Designing a minibinder for a MULE transposase domain

A tryptophan on one of the target's strands sits among phenylalanines and leucines at the site considered here. The target is a MULE transposase domain-containing protein from Malvoideae, possibly just one domain of it, and the binder is a 63-residue miniprotein. Every structure and binding effect described below is computed, and none is measured.

Target sequence: MTVQKVTPNSPPHFKRFYVCFDSLKKGWKEGCRPILRLDGCFLKGPFKSELLSAVGRDANNQMYPVAWAIVEVECTDSWAWFLNLLAPDLNLEDGFGFTIISDQQKGLEIAINDVLPRVEHRNCARHVFANWIGRKKAKSYEFDF

Starting binder sequence: MSEEALFPSIRIYIGRAIRVLAEAEEKGLSDEELEERLKEFLKDMAEYWKEEYDIDMTVHLDD

Predicted complex (target, then binder):
Amino acid sequence: MTVQKVTPNSPPHFKRFYVCFDSLKKGWKEGCRPILRLDGCFLKGPFKSELLSAVGRDANNQMYPVAWAIVEVECTDSWAWFLNLLAPDLNLEDGFGFTIISDQQKGLEIAINDVLPRVEHRNCARHVFANWIGRKKAKSYEFDF
Amino acid sequence: MSEEALFPSIRIYIGRAIRVLAEAEEKGLSDEELEERLKEFLKDMAEYWKEEYDIDMTVHLDD
Repeated sequence: MTVQKVTPNSPPHFKRFYVCFDSLKKGWKEGCRPILRLDGCFLKGPFKSELLSAVGRDANNQMYPVAWAIVEVECTDSWAWFLNLLAPDLNLEDGFGFTIISDQQKGLEIAINDVLPRVEHRNCARHVFANWIGRKKAKSYEFDF
Repeated sequence: MSEEALFPSIRIYIGRAIRVLAEAEEKGLSDEELEERLKEFLKDMAEYWKEEYDIDMTVHLDD
């Protein structure tokens, strides 16, 4: 296990961490499609927090979890922090040649434009349309332990 | 998302992380005590994943 501290230019608020699966990121570079789905999810419990995740697809279109993080709140700063760690892990550079798929997560679009300005970002229009018609339900209770 | 062998284990460790954070707040741990608890948790998690799945991890704890 390698533990690395990220030293941001901000006050010491050390209530977030990031995990990347090293063997899975090698498989990502060799066999996965250049498409990532980014999601944020409320974590139900006495401590208010958010799960950020990055999931790809391998050559057989099977789900390929790459990285996840726990942050205090889903916002532009949290997503930018996550992407700044994810980009070198996956060698995304400025994002050219990659596609990011996401829902309407708070602050994600701004963070993507800042960190990965050349990535093709797709908001999932069918999900937005389906939510408008069918009322999307939050899934935070699925993490109630 | 479909069921994968890794997702149940990821959900379990997310829940355990939430408990570490909740217990730290309940006991009034300082930021440095919480950082120590998170480092222990992340180390234990990485050892479990290496032993059970032969998966190595890179971890960043923001300070």

The binder has two helices and a final strand. Its first helix lies against target Leu43, Leu51 and Trp68, its second reaches target Phe17 and Val19, and its strand makes backbone hydrogen bonds with target Arg16, Tyr18 and Cys20. Mutations always refer to the binder. Each variant is made from the baseline, the best design up to that point, and compared with it.

1. What do p.Leu21Val, p.His60Lys and p.Asp62Glu do to the starting design? Predicted binding is much weaker, and the variant cannot be placed reliably. In the baseline, Leu21 meets target Phe47, His60 rests against target Tyr18 and Leu85, and Asp62 forms a salt bridge with target Arg16. Shortening the leucine, removing the ring or lengthening the acid could each spoil the fit.

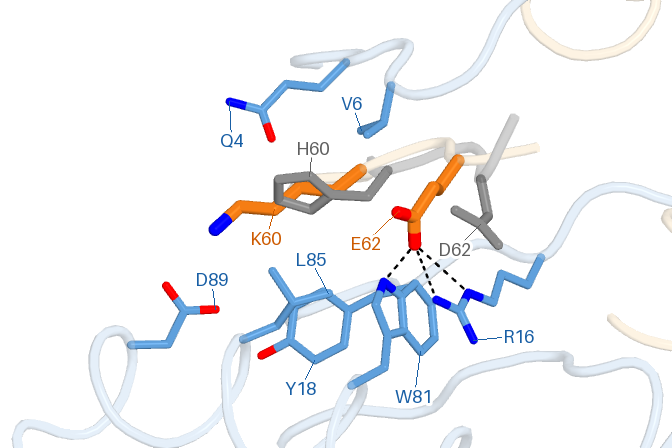
Mutations p.His60Lys and p.Asp62Glu near target Arg16, Tyr18 and Trp81, with old side chains gray, new ones orange and target residues blue. In every panel, a dashed line is a polar contact in that particular model; some don't hold up in repeat predictions, and the text doesn't count them.

2. How does the binder respond to p.Gly15Leu, p.Ala46Ser and p.Leu61Gly? The modelled interaction gets far weaker, with no trustworthy arrangement of the complex. Gly15 only grazes target Phe145, Leu61 grazes target Arg16 and Phe17, and Ala46 has no regular partner, so contacts explain little. Glycine may make the strand too flexible.

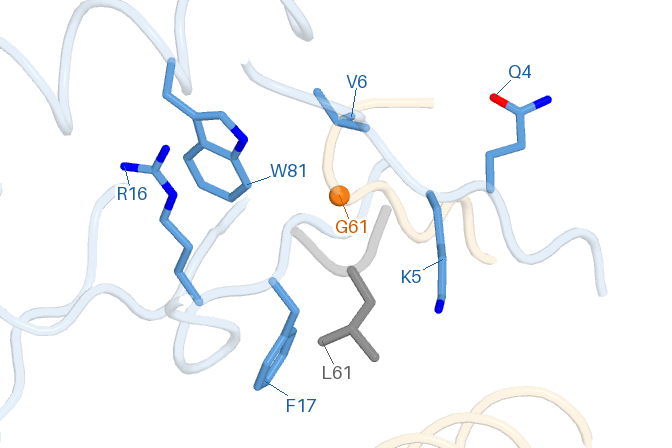
Mutation p.Leu61Gly, overlaid on the earlier design's pose, near target Arg16 and Phe17.

3. What follows from p.Lys39Arg, p.Met57Leu and p.Val59Asn? Predicted binding is far weaker, and the binder's position is uncertain. In the baseline, Lys39 makes no lasting contact, Met57 lies against target Val19 and Phe21, and Val59 brushes target Tyr18 and Val19. Asparagine is polar and less suited to a strand than valine, which makes it a plausible but unproven cause.

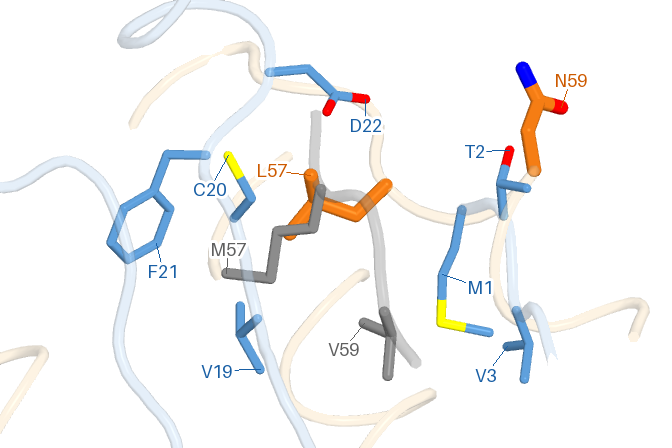
Mutations p.Met57Leu and p.Val59Asn, overlaid on the earlier design's pose, near target Val19 and Phe21.

4. What happens with p.Arg11Gln, p.Leu21Thr and p.Phe41Leu? The modelled interaction gets much weaker, again without a dependable placement. Arg11 and Phe41 have only marginal contacts, with target Phe143 and Phe17 respectively. Position 21 faces target Phe47, and both short, branched replacements tried there may reach it poorly, though neither is tested alone.

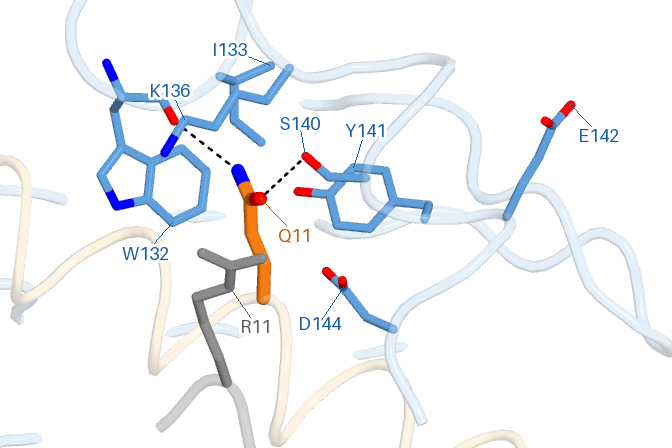
Mutation p.Arg11Gln near target Trp132, Ile133 and Tyr141.

5. How does the pair p.Met57Leu and p.Thr58Ser fare? Predicted binding is much stronger, and this variant becomes the baseline. Leu57 keeps methionine's contacts with target Val19 and Phe21. Ser58 retains the backbone bond to target Cys20 and touches target Asp22, although threonine's hydrogen bonds to that residue disappear. Elsewhere, binder Glu3 gains target Tyr64 and binder Leu6 gains target Pro65. These modest shifts do not clearly explain so large a gain, but Leu57 is evidently acceptable, which points toward its companions in variant 3.

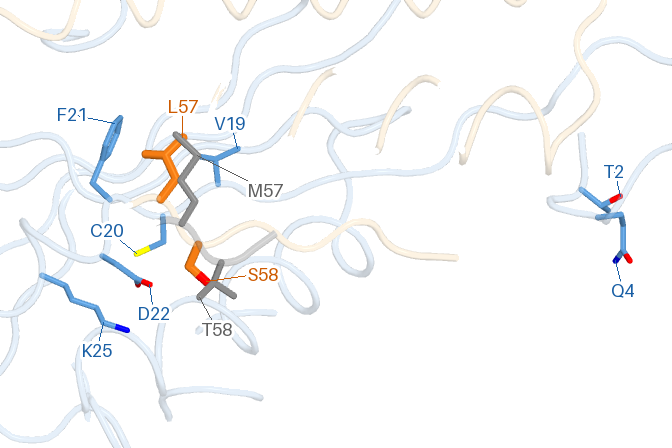
Mutations p.Thr58Ser and p.Met57Leu near target Val19, Cys20, Phe21 and Asp22.

6. What is the effect of p.Leu34Ile, p.Tyr48Phe and p.Asp63Val? The modelled interaction gets stronger, and all three carry forward. Position 34 goes from skimming target Pro12, His13 and Phe14 to skimming only Phe14, while position 48 has no regular partner either way. Val63 brushes target His13 as well as Lys15, which aspartate already approached. Valine may steady the end of the strand, but such faint contacts leave the cause open.

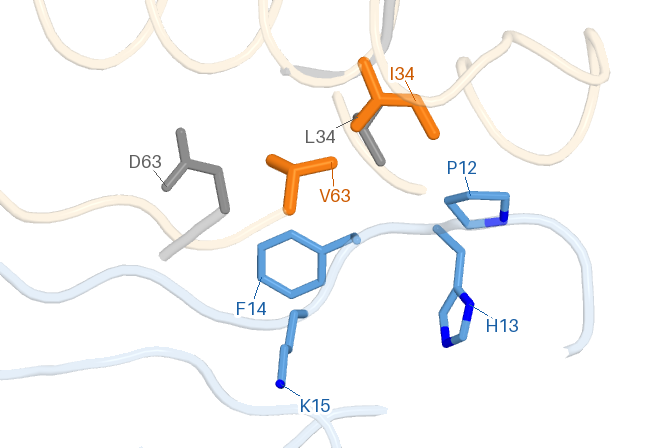
Mutations p.Leu34Ile and p.Asp63Val near target Pro12, His13, Phe14 and Lys15.

7. What comes of p.Phe7Met, p.Leu38Ile and p.Asp56Ser? Predicted binding is much weaker. Met7 keeps target Met63 and Pro65 but loses Trp132, and Ile38 still meets target Phe14. Ser56 preserves the backbone bond to target Asp22 but drops the one to Ser23. Binder Ile10 also loses target Trp68, and binder Ile18 loses target Pro46 and Phe47, suggesting that the first helix sits less snugly.

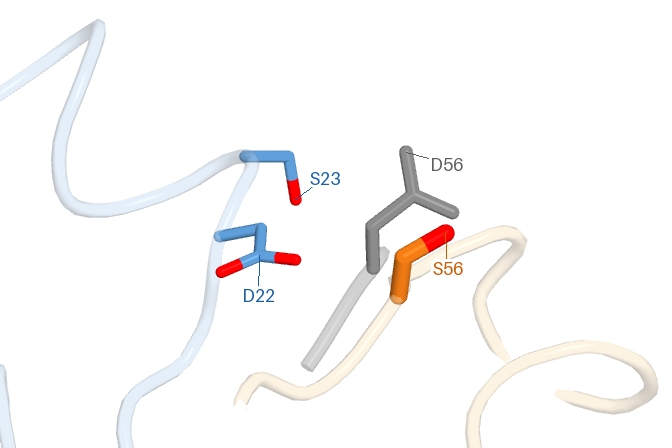
Mutation p.Asp56Ser near target Asp22 and Ser23.

8. How do p.Asp31Glu and p.Ile55Phe affect the complex? The modelled interaction gets far weaker, and the binder shifts. Glu31 stays against target Pro12 but lacks aspartate's hydrogen bond to the backbone of target His13. Phe55 adds target Leu24 to isoleucine's partners, Phe21 and Ser23, while binder Leu38 trades target Phe14 for Lys15. The longer acid or the bulkier ring may push the binder out of position.

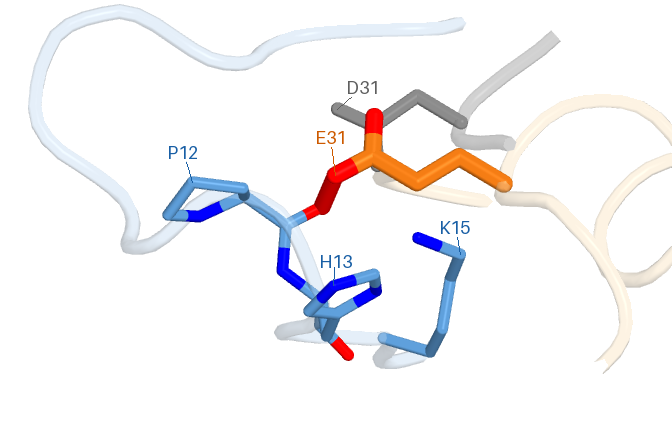
Mutation p.Asp31Glu near target Pro12, His13 and Lys15.

9. What results from p.Ile18Val, p.Leu21Met and p.Ile55Thr? Predicted binding is far weaker, with a shifted pose. The shorter Val18 no longer reaches target Leu43, and Met21 keeps target Phe47 but loses Phe14. Thr55 gives up target Phe21 and instead hydrogen-bonds to target Ser23, while binder Asp56 comes near the like-charged target Asp22. The new polar bonds apparently do not repay the lost hydrophobic contact and possible repulsion.

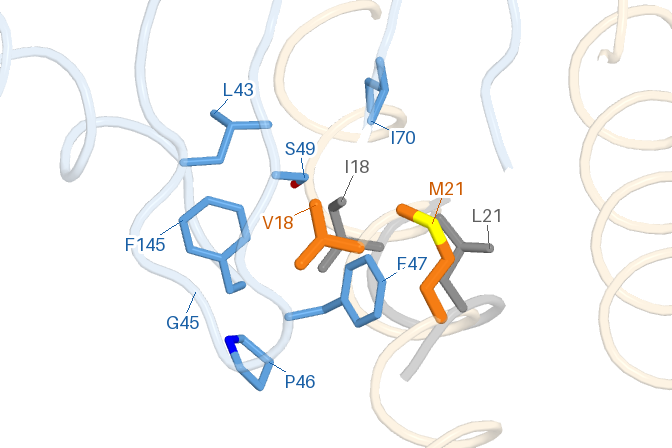
Mutations p.Ile18Val and p.Leu21Met near target Leu43, Pro46 and Phe47.

10. What do p.Phe7Met and p.Leu38Ile do when Asp56 is left alone? The modelled interaction gets much weaker, so the loss in variant 7 does not require Ser56. Here Met7 keeps phenylalanine's partners and adds target Phe129, and Ile38 adds target Phe17. Yet binder Ile10 again loses target Trp68, and binder Ile18 loses target Pro46. Either mutation might disturb the first helix, and having more neighbours need not mean a better fit.

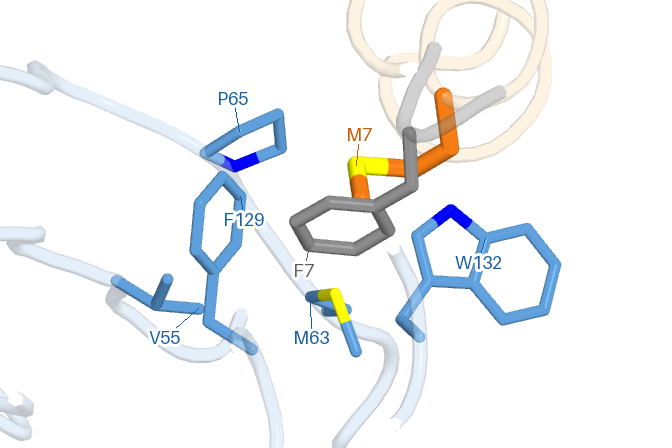
Mutation p.Phe7Met near target Met63, Pro65, Phe129 and Trp132.

11. How does the design fare with p.Phe7Ile, p.Ile10Phe and p.Ala22Gln? Predicted binding is much weaker. Ile7 retains target Trp132 but loses Met63 and Pro65. Phe10 keeps target Phe21 but exchanges Pro65 and Trp68 for Trp132, and binder Ile14 loses target Trp68 too. Gln22 meets target Pro46 just as alanine does. A ring at position 10 may be too large to let the helix settle.

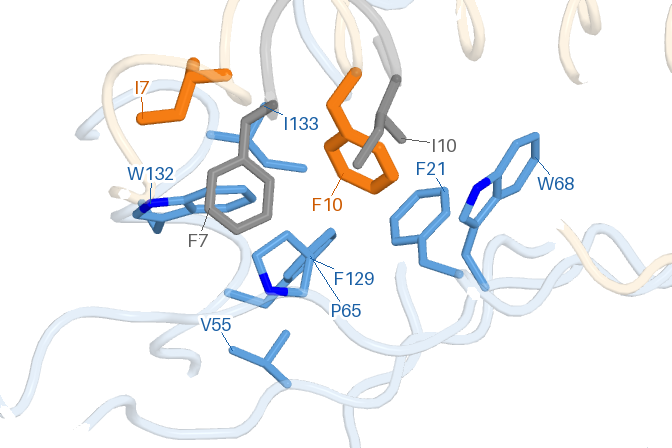
Mutations p.Ile10Phe and p.Phe7Ile near target Phe21, Pro65, Trp68 and Trp132.

12. What happens when p.Asp31Glu is paired with p.Ile55Leu? The modelled interaction gets far weaker. Glu31 loses its hold on both target Pro12 and His13, Leu55 keeps target Phe21 but not Ser23, and binder Ile18 parts from target Pro46 and Phe47. Both Glu31 variants lack the bond to His13, suggesting that the acid's length matters, but both also alter position 55.

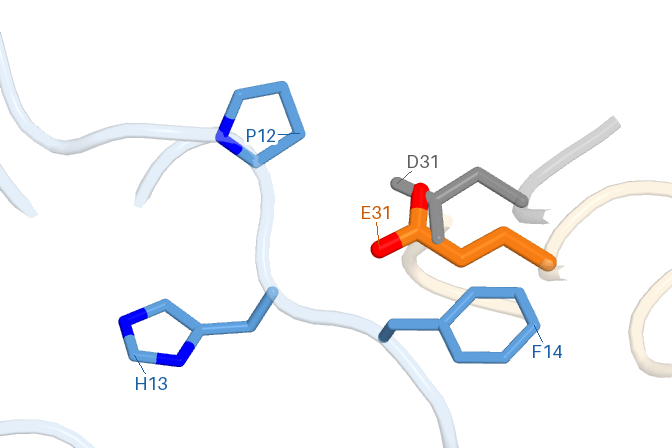
Mutation p.Asp31Glu near target Pro12, His13 and Phe14.

13. What is the outcome of p.Ile14Met, p.Ala22Leu and p.Val59Met? Predicted binding is far weaker, and no convincing complex emerges. In the baseline, Ile14 nestles among target Leu43, Leu51 and Trp68, Ala22 meets target Pro46, and Val59 meets target Val19. All three replacements are longer, so crowding is a reasonable guess.

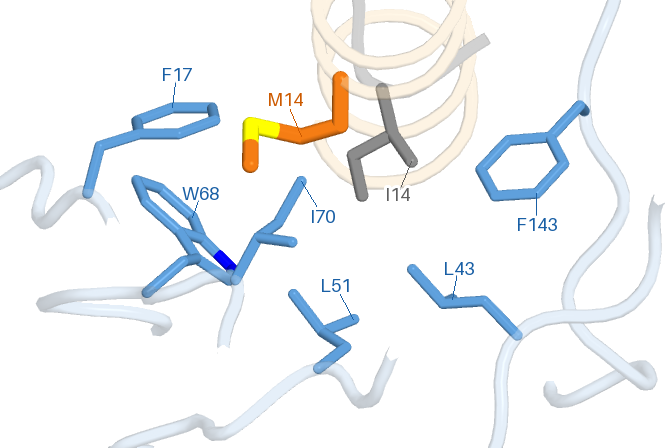
Mutation p.Ile14Met near target Leu43, Leu51 and Trp68.

14. What do p.Glu3Leu, p.Arg11Leu and p.Leu57Phe bring? The modelled interaction gets much weaker, and the binder has no reliable position. Glu3 is only marginally near target Met63, Arg11 lies along target Tyr141, and Leu57 rests against target Val19 and Phe21. Leucine lacks arginine's reach and charge, and a ring at 57 may not fit where methionine and leucine do.

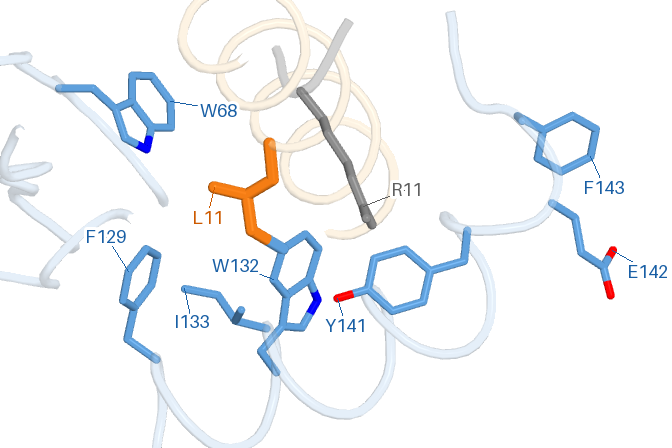
Mutation p.Arg11Leu near target Trp132, Ile133 and Tyr141.

15. How does the binder take p.Leu42Val with p.Ile55Leu? Predicted binding is much weaker. The shorter Val42 no longer reaches target Phe17, and Leu55 moves from target Phe21 and Ser23 to Leu24. Binder Met45 loses target Val19, and binder Asp31 loses its bond to target His13. The second helix seems to loosen, perhaps helped by valine's poorer helix-forming tendency.

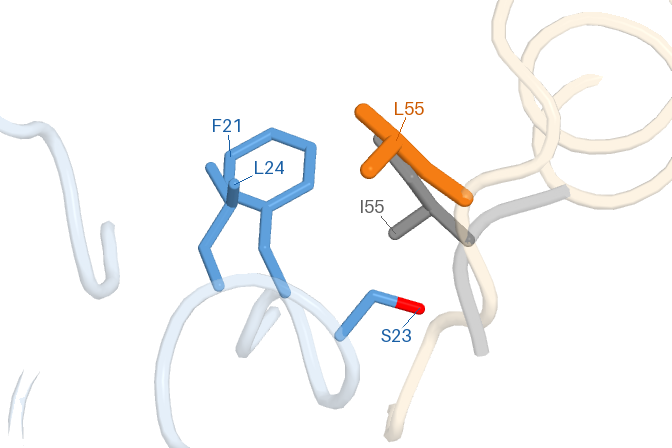
Mutation p.Ile55Leu near target Phe21, Ser23 and Leu24.

16. What follows from p.Leu6Glu, p.Phe7Ile and p.Val59Ile? The modelled interaction gets far weaker. Glu6 loses target Pro65, and Ile7 loses target Met63, Pro65 and Trp132, while Ile59 still meets target Val19. The binder's opening loop thus lets go of a hydrophobic patch, plausibly because a charge and a smaller side chain cover it poorly.

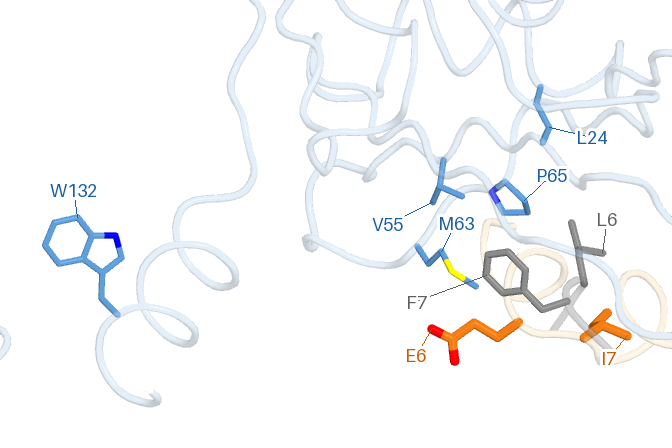
Mutations p.Phe7Ile and p.Leu6Glu near target Met63, Pro65 and Trp132.

17. What is the effect of p.Ile10Val, p.Ile34Leu and p.Glu35Ile? Predicted binding is stronger, and this variant becomes the baseline. Ile35 lies against target Pro12, His13 and Phe14, where glutamate has no regular partner, and the restored Leu34 engages target Phe14 more fully. Val10 keeps target Phe21 and Pro65 but gives up Trp68, which binder Ala17 now touches. Binder Leu21 gains target Ile70, while binder Ile18 loses target Pro46 and Phe47, so that loss is not always harmful. Hydrophobic cover of the target loop is a likely contributor, though no mutation is isolated.

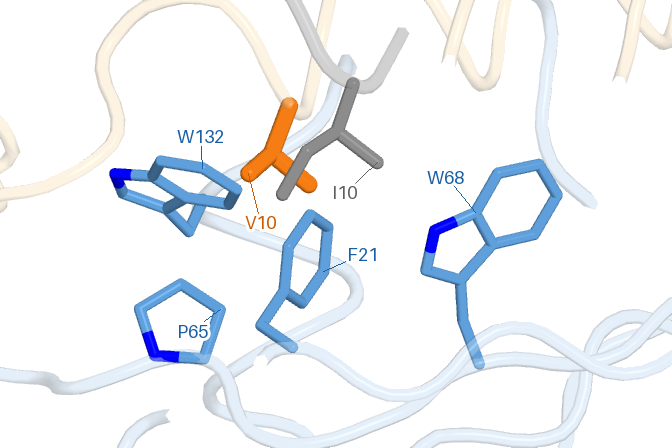
Mutation p.Ile10Val near target Phe21, Pro65 and Trp68.

18. What happens with p.Val10Ala, p.Ile14Thr and p.Glu32Lys? Predicted binding is essentially unchanged, and the baseline stays. Ala10 keeps target Phe21 and swaps Pro65 for Trp132. Thr14 retains target Leu51 and Trp68, loses Phe143 and hydrogen-bonds to Trp132, which may offset the smaller hydrophobic surface. Position 32 stays clear of the target with either charge.

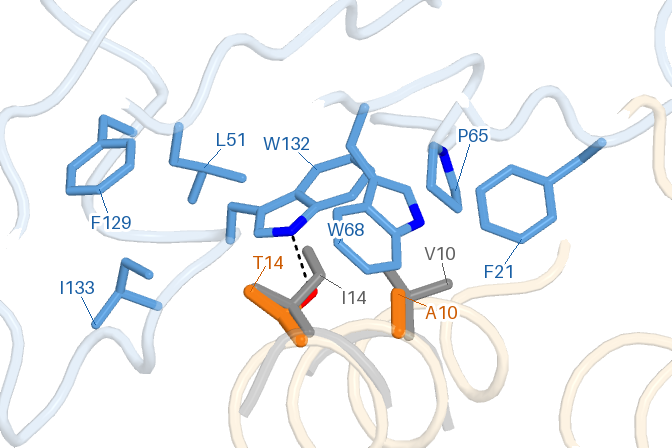
Mutations p.Ile14Thr and p.Val10Ala near target Phe21, Leu51, Trp68 and Trp132.

19. How do p.Leu6Arg, p.Leu61Phe and p.Val63Thr fare? The modelled interaction gets weaker. Unlike the disengaged Leu6, Arg6 forms a salt bridge with target Asp58 and a backbone bond with target Met63. However, Phe61 keeps target Phe14 and Phe17 but loses Val3 and the backbone bonds to Thr2 and Gln4. Thr63 touches only target His13, giving up valine's backbone bonds to target Gln4 and Val6. Losing this strand pairing probably outweighs the new salt bridge.

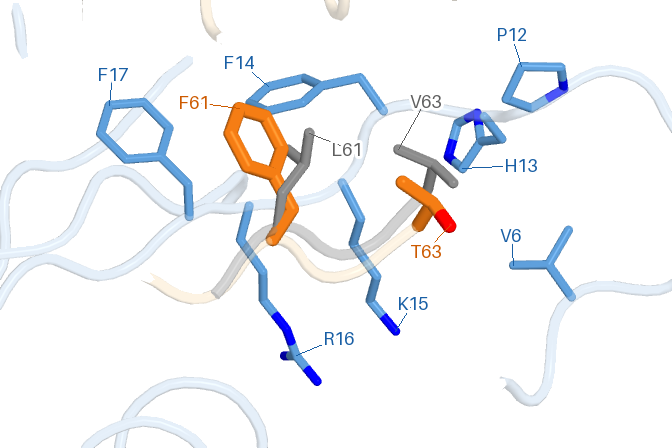
Mutations p.Val63Thr and p.Leu61Phe near target Val6, His13, Phe14 and Phe17.

The best design overall is variant 17, with a confidently modelled interface and much stronger predicted binding than the start. It carries p.Ile10Val, p.Glu35Ile, p.Tyr48Phe, p.Met57Leu, p.Thr58Ser and p.Asp63Val.

Final binder sequence: MSEEALFPSVRIYIGRAIRVLAEAEEKGLSDEELIERLKEFLKDMAEFWKEEYDIDLSVHLDV

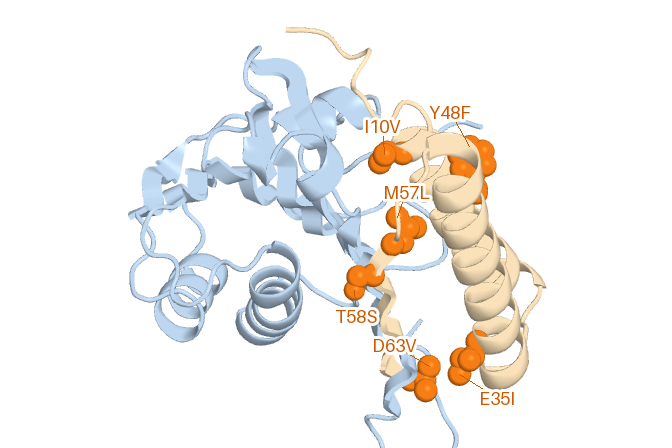
The whole final complex, with the target pale blue, the binder pale orange and side chains that differ from the start as orange spheres.

What does this target want from a binder? The predictions favor a strand that pairs with the target on both sides, along Arg16 to Cys20 and along Thr2 to Val6. On that binder strand they favor leucine at 57 and 61, serine at 58, valine at 59 and 63, histidine at 60, and aspartate at 62 facing target Arg16.

Around the strand, they favor closely sized hydrophobic side chains: Phe7 by target Pro65, Ile55 by target Phe21, Ile18 and Leu21 by target Leu43 and Phe47, and Leu42 by target Phe17. Binder Ile35 and Leu38 cover target Phe14, with Asp31 bonding to neighbouring His13. Binder position 10 suits a small or medium side chain, and position 14 a compact, branched one against target Trp68.

The predictions disfavor rings at binder positions 10, 55 and 57, longer side chains at 14 and 31, replacement of Phe7 or Ile55, and new polar contacts gained at the expense of strand pairing. Because mutations are tested in groups, these preferences are inferences from combinations.